Editing a nanobody against a RelE/ParE family toxin

The target is a type II toxin-antitoxin system RelE/ParE family toxin from Pseudomonadota, possibly a single domain of it: MTTAKVIFGPEVDAAMVRLIDFVSVDEIPDVVHFLEQVQTRLVKALATFPQSGAPFQGDVRMFAVSGYTFLYEYHAPTNEVHILSMIAPGQDWR

The starting binder is a 125-residue nanobody: EVQLLESGGGLVQPGGSLRLSCAASGRTSIVKSMGWFRQAPGKGREFVATIYWSIGIAYYGDSVKGRFTISRDNSKNTAYLQMNSLRAEDTAVYYCAASNLLFQRRLREENVDYWGQGTQVTVSS

The site on the target has a helical part, including V12, D13, M16, V17, I20, V32, L35, E36 and Q39, and a strand part, including K5, I7, F8 and E80. The binder's CDR1 lies mainly along the strands, while CDR2 and CDR3 meet mainly the helices. Numbering is sequential along each chain, without an antibody scheme.

All structures and binding effects here are model predictions, and experiments might show something different. Each design edits the current lead, meaning the best binder so far, and is compared with it. The starting nanobody is the first lead.

What does L101→G do? This CDR3 leucine rests against target Q39. Predicted binding is reduced, and the model cannot place the binder with confidence. Glycine removes the side chain and loosens the backbone, either of which could unsettle the loop.

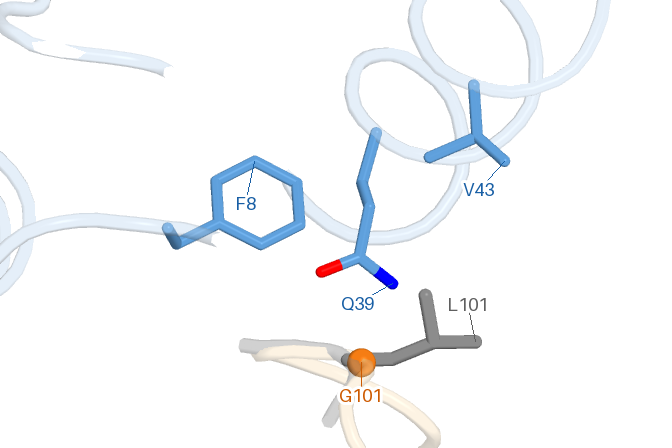
L101→G near target F8, Q39 and V43, with the old side chain gray, the new one orange and target residues blue. The close-ups each come from a single predicted structure, whose polar contacts are dashed; a bond that most other predictions lack is treated as absent in the text.

How do Y52→R and F103→Y fare together? In CDR2, Y52 touches target V32. In CDR3, F103 lies against target M16, L35, E36 and Q39, with a backbone hydrogen bond to Q39. The pair is computed to be strongly unfavorable, and no reliable binding mode emerges. Both edits bring polar groups toward greasy surfaces, a plausible cost that cannot be divided between them.

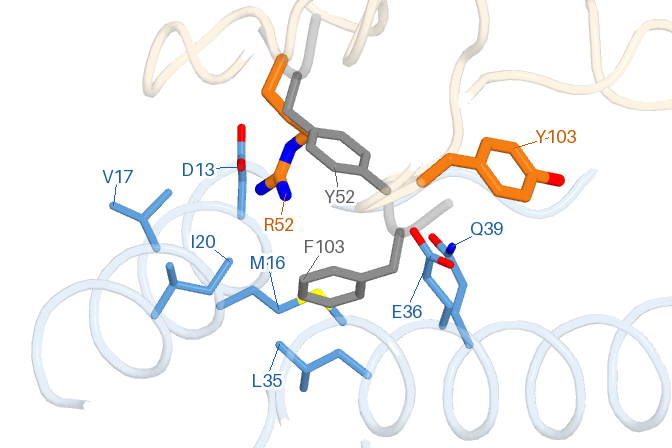
F103→Y and Y52→R near target M16, L35, E36 and Q39.

What comes of R27→L in CDR1? The arginine forms a salt bridge with target E80 but sits near the like charge of target K5. Predicted binding is essentially unchanged, so the current lead stays. L27 finds no lasting partner. Elsewhere, binder E1 loses its salt bridge to target K5, while binder K32, I55 and N100 gain contacts with target G9, I20 and I7, respectively. Gains and losses may cancel.

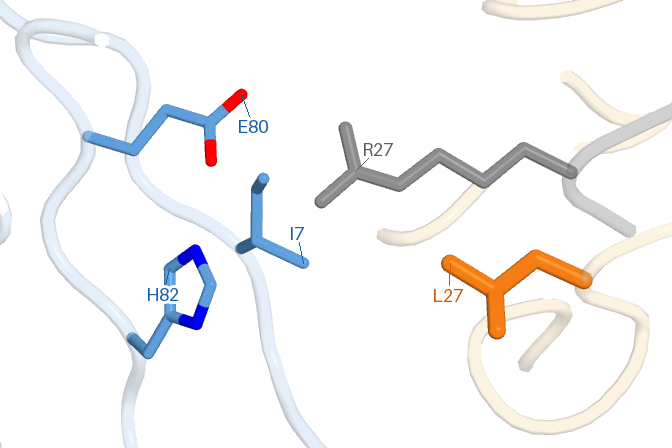
R27→L near target I7, E80 and H82.

What happens with S54→E and L101→Y? In CDR2, S54 touches and hydrogen-bonds to target D13, while L101 meets target Q39. Predicted binding is reduced. Y101 reaches target V43 as well as Q39, but E54 puts a negative charge beside that of D13. Repulsion is a likely contributor, though the tyrosine may also cost something.

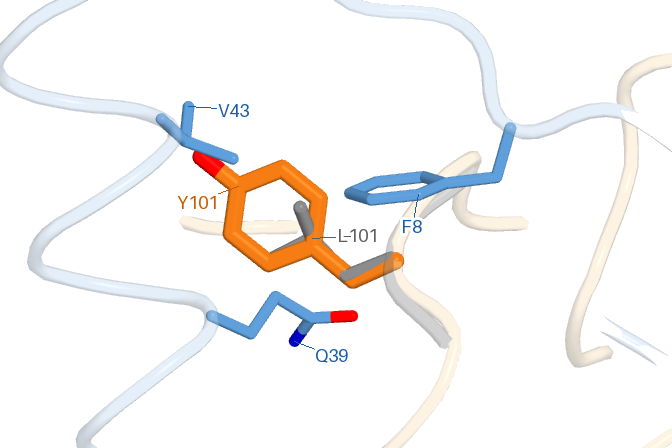
L101→Y near target F8, Q39 and V43.

How does the binder respond to F103→R with R105→F? F103 covers the patch around target M16 and L35, and its CDR3 neighbor R105 leans on target V32 and H33. Predicted binding is sharply reduced, with the binder's placement left uncertain. Burying a charge against methionine and leucine would be costly, although the ring at 105 may share the blame.

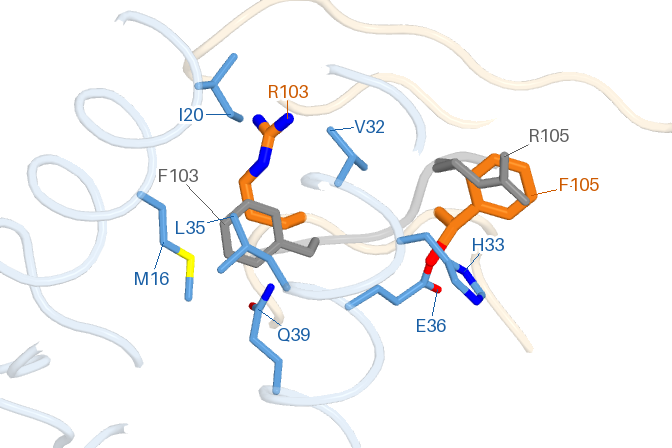
F103→R and R105→F near target M16, V32, H33, L35, E36 and Q39.

What about F103→I alone? The ring being replaced contacts target M16, L35, E36 and Q39. Predicted binding is greatly improved, and this design becomes the current lead. I103 keeps M16, L35 and the backbone hydrogen bond to Q39, and adds target V32. Elsewhere, binder I55 reaches target I20, binder R105 forms a salt bridge with target E36, and binder Y114 hydrogen-bonds to target K5. A compact, branched side chain probably fits between the helices better than a ring, letting the surrounding loops settle.

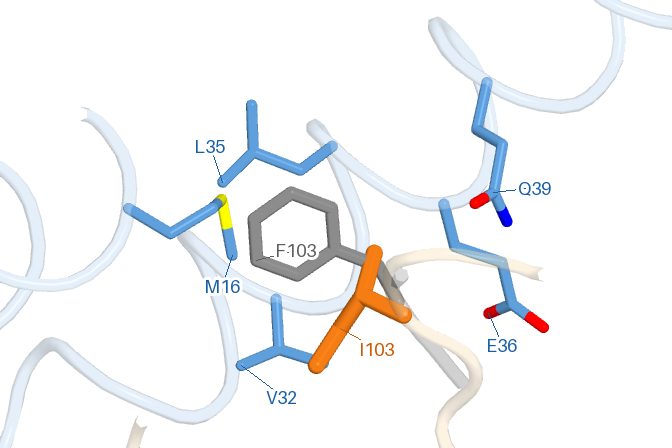
F103→I near target M16, V32, L35, E36 and Q39.

Where do I55→V and L101→F take the new lead? In CDR2, I55 sits against target M16, V17 and I20, and L101 still meets target Q39. The combination is computed to be unfavorable. V55 keeps the same partners, F101 adds target T40, and binder Q104 and R105 make new contacts with target E36. These contacts do not explain the loss, but they show that touching more of the target need not help.

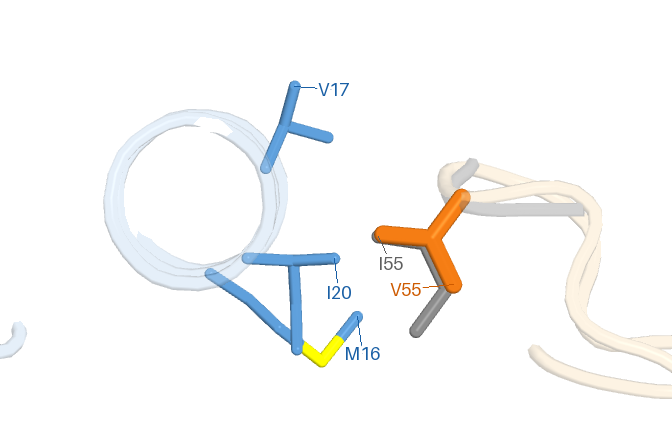
I55→V near target M16, V17 and I20.

What follows from Y52→I and R105→S? By now Y52 has no persistent contact, while R105 touches and hydrogen-bonds to target H33 and forms a salt bridge with target E36. Predicted binding is improved, and both edits pass into the current lead. I52 only grazes target V32. S105 hydrogen-bonds to E36 through both side chain and backbone, and binder I103 now rests against target Q39. Trimming two bulky residues may allow a closer fit, though neither edit can be credited separately.

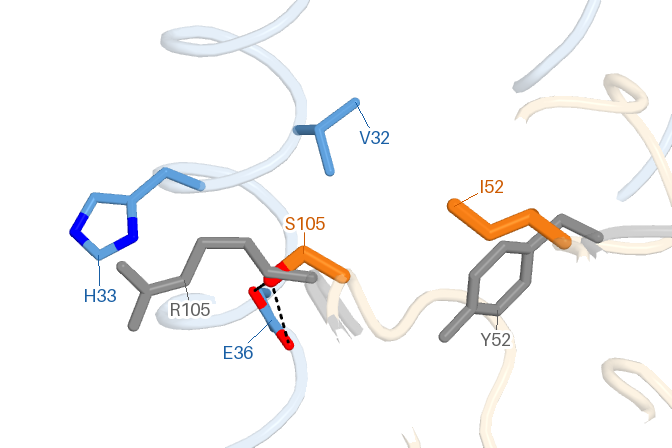
R105→S and Y52→I near target V32, H33 and E36.

What does L101→G do in this new setting? The leucine now contacts both Q39 and V43 of the target. Once again, predicted binding is reduced. G101 merely brushes Q39, and binder I103 loses its side-chain contacts with target V32 and Q39. This suggests that the leucine also helps hold the rest of the loop in position.

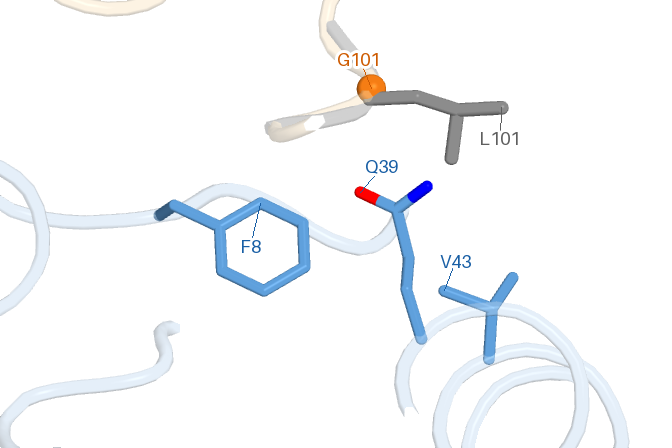
L101→G near target F8, Q39 and V43.

How do S54→K and I103→N play out? S54 touches target D13, and I103 nestles among target M16, V32, L35, E36 and Q39. These edits are computed to be highly unfavorable, and the model settles on no dependable arrangement. Lysine could in principle pair with D13, but asparagine puts a polar amide into a largely hydrophobic patch. That is the likelier problem, although it is not tested alone.

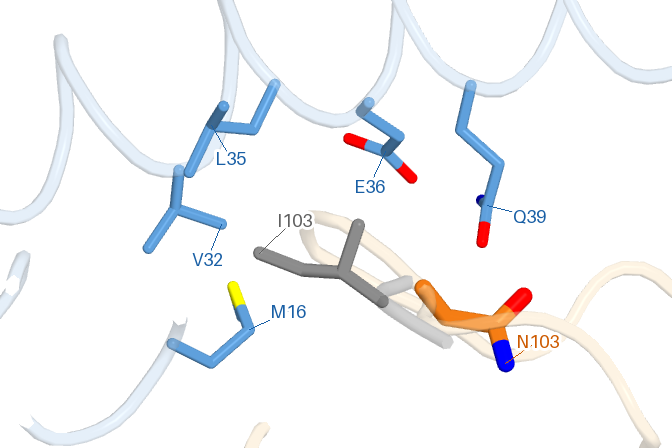
I103→N, laid onto the earlier design's pose, near target M16, V32, L35, E36 and Q39.

What is the effect of S54→A with L101→K? The serine lies against target D13 and the leucine against target Q39 and V43. Predicted binding is reduced. A54 still touches D13, but K101 keeps only Q39, and binder I103 loses its side-chain contact with Q39. A flexible, charged lysine may brace the loop less well than leucine, though the missing serine hydroxyl could also matter.

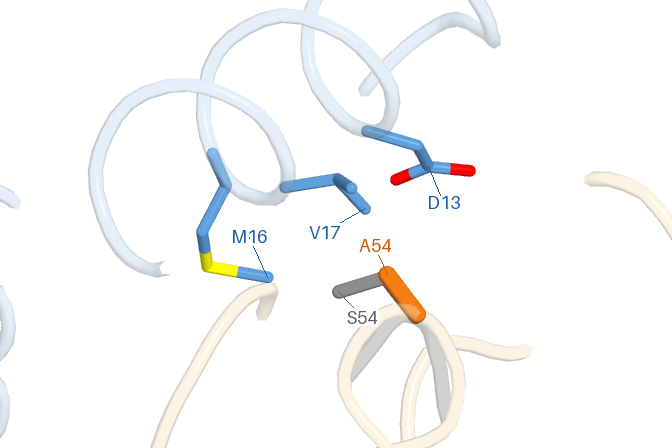
S54→A near target D13, M16 and V17.

What does N100→L bring to CDR3? The asparagine only skims the target strand from K5 to F8. This edit is computed to be unfavorable. L100 leans on target K5 and binder L102 gains target D13, but in CDR2, S54 loses target D13 and I55 loses target M16 and I20. The leucine seems to shift the binder, trading away contacts on the helix.

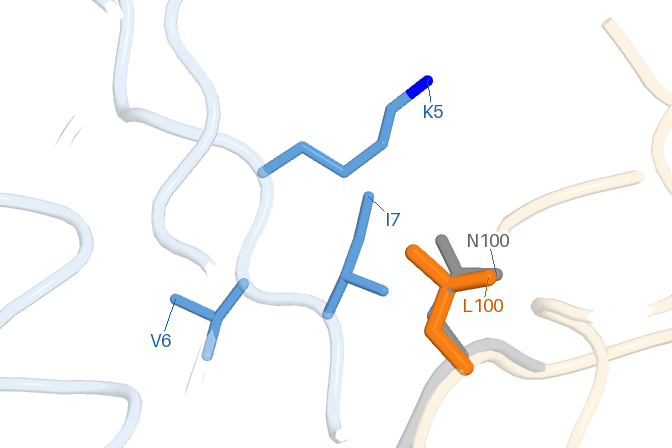
N100→L near target K5, V6 and I7.

What if I52→L is paired with I103→F? I52 just grazes target V32, while I103 contacts target M16, V32, L35, E36 and Q39. The result is reduced predicted binding. L52 remains marginal, and the restored phenylalanine reaches target M86 but gives up V32. This agrees with the earlier preference for isoleucine at 103, although the edit at 52 may contribute.

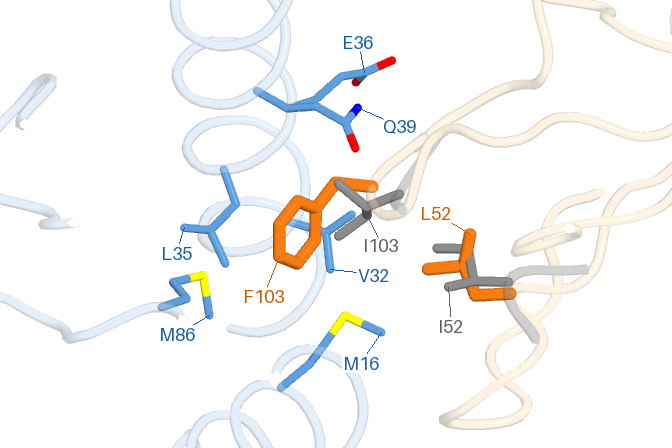
I103→F and I52→L near target M16, V32, L35, E36, Q39 and M86.

How does I30→M combine with N100→D? In CDR1, I30 rests on target I7, and N100 lightly touches the same strand. Predicted binding is reduced. Binder D100 and D113 form salt bridges with target K5, and binder L101 and L102 gain target F8 and D13, respectively. However, M30 makes no lasting contact, the salt bridges from binder E1 and R27 disappear, and the side chain of binder K32 no longer lies against F8. The loosening of CDR1 plausibly outweighs the gains.

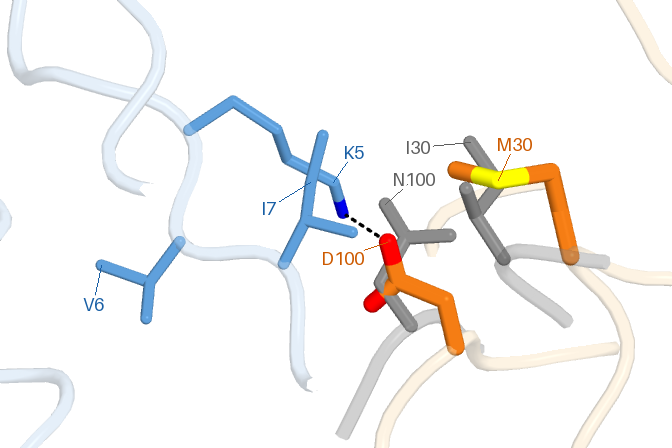
N100→D and I30→M near target K5, V6 and I7.

What results from N100→I and L102→T? N100 has only a light touch on the strand, whereas L102 sits against target F8, V12 and M16 and hydrogen-bonds through its backbone to target Q39. Predicted binding is greatly reduced. I100 contacts target K5, T102 loses V12, and binder I103 loses its side-chain contact with Q39. A small polar residue probably underfills the hydrophobic pocket at 102, and isoleucine at 100 may add to the cost.

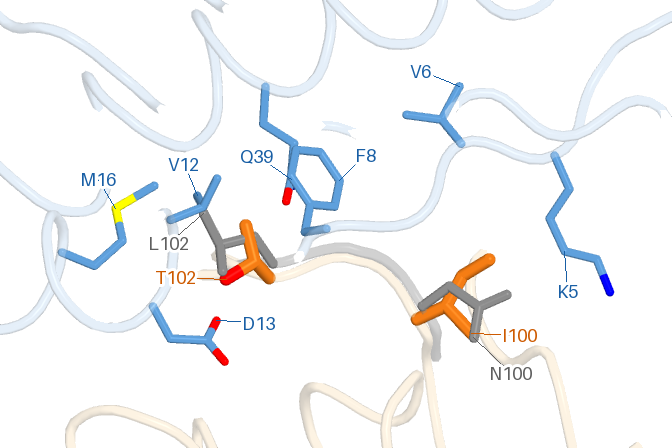
L102→T and N100→I near target K5, F8, V12, M16 and Q39.

What do K32→S and S105→G do together? Binder K32, in CDR1, lies against target F8 and D13, hydrogen-bonding to the backbone of F8 and forming a salt bridge with D13. S105 hydrogen-bonds to target E36. The design is computed to be very unfavorable, and its position on the target becomes uncertain. Serine is too short to replace the lysine and has no charge, while glycine has no hydroxyl, so polar anchors on both sides of the site are probably weakened.

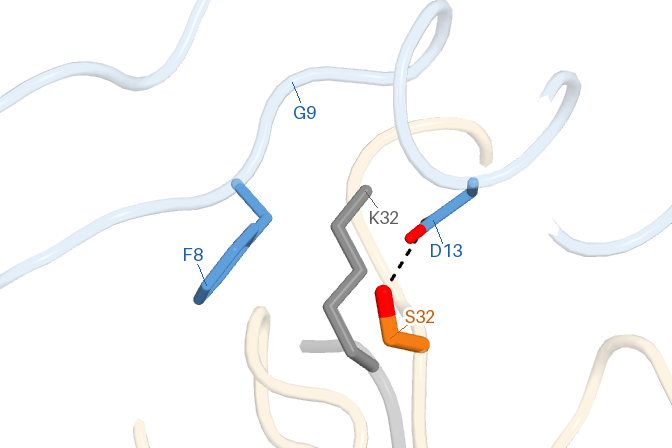
K32→S near target F8, G9 and D13.

And what about N100→T with L102→F? The asparagine skims target K5 through F8, and the leucine occupies the pocket of target F8, V12 and M16. This pair is computed to be favorable and becomes the current lead. T100 touches and hydrogen-bonds to target K5, whose salt-bridge partner on the binder switches from E1 to D113. F102 keeps the leucine's contacts and extends to target Q39 and M86. The ring likely fills the pocket more fully while threonine suits the lysine, but their shares are unknown.

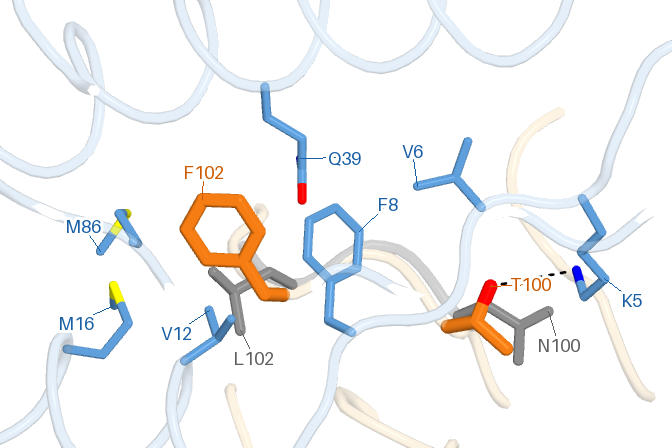
L102→F and N100→T near target K5, F8, V12, M16, Q39 and M86.

What does S29→M do in CDR1? The serine makes only glancing contact with target F8. Predicted binding is effectively unchanged, and the edit is not kept. Methionine is just as peripheral, so its extra length apparently finds nothing to grip.

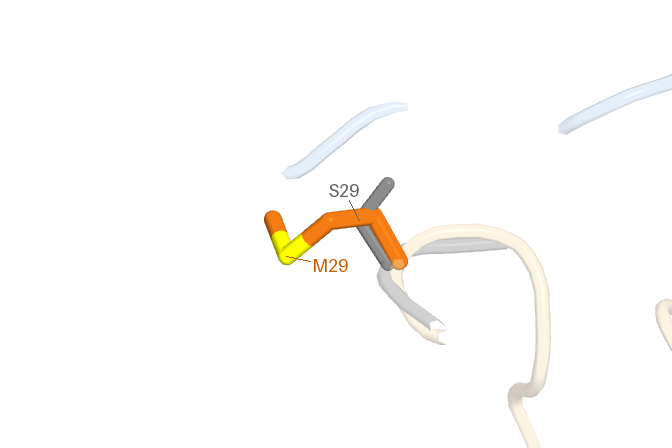
S29→M, with no target residue close enough to be drawn.

How do I55→V and T100→D fare? I55 lies against target M16, V17 and I20, and T100 hydrogen-bonds to target K5. Predicted binding is reduced. V55 keeps the same partners and D100 forms a salt bridge with K5, so the contacts give no clear explanation. Valine may fill the space less well, or aspartate may add little where binder D113 already pairs with K5.

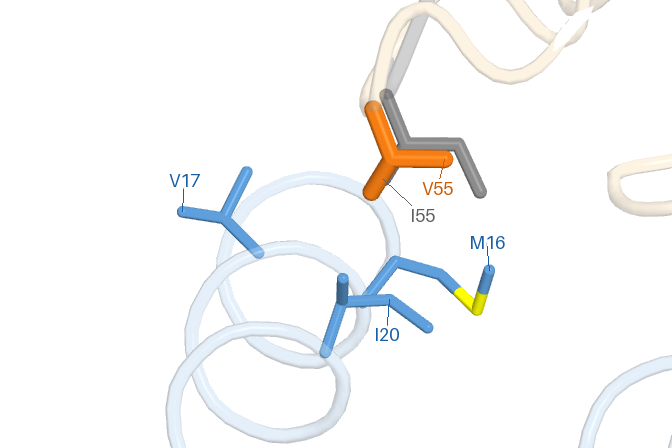
I55→V near target M16, V17 and I20.

The best design overall carries Y52→I, N100→T, L102→F, F103→I and R105→S. Its predicted binding is greatly improved over the start, and its interface is modelled with confidence.

Its sequence is: EVQLLESGGGLVQPGGSLRLSCAASGRTSIVKSMGWFRQAPGKGREFVATIIWSIGIAYYGDSVKGRFTISRDNSKNTAYLQMNSLRAEDTAVYYCAASTLFIQSRLREENVDYWGQGTQVTVSS

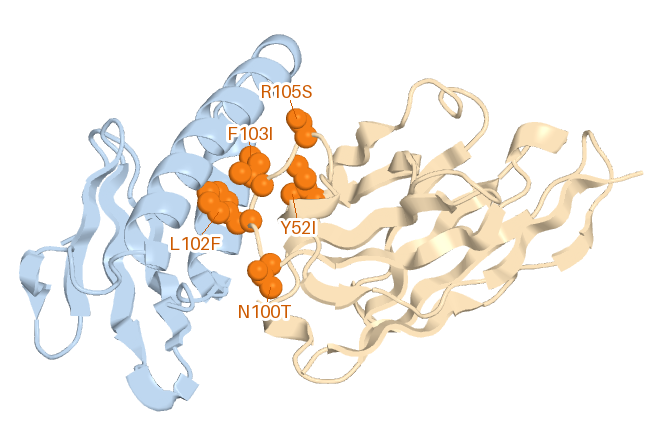
The whole final complex, with the target pale blue, the binder pale orange and the side chains that differ from the start as orange spheres.

The predictions favor a hydrophobic center in CDR3, with backbone hydrogen bonds from binder positions 102 and 103 to target Q39. Isoleucine at 103, against target M16, V32 and L35, is the clearest single gain. Position 102 appears to want a large hydrophobic side chain, such as phenylalanine, against target F8, V12, M16 and M86. Leucine remains the choice at 101, and isoleucine at 55 covers target M16, V17 and I20.

Around that center, the predictions favor binder K32 paired with target D13, a serine at 54 beside the same aspartate, and binder I30 against target I7. They also favor small hydrogen-bonding residues, T100 for target K5 and S105 for target E36, though this support comes from paired edits. Binder positions 27 and 29 tolerate the edits tried.

The modelled results argue against glycine at 101, leucine at 100 and a ring at 103. With less certainty, because other edits came along, they also discourage polar or charged side chains at 102 and 103, an acid facing target D13, and shortening binder K32 or I55. An added salt bridge is no guarantee of better predicted binding on this target, where close hydrophobic fit seems to matter most.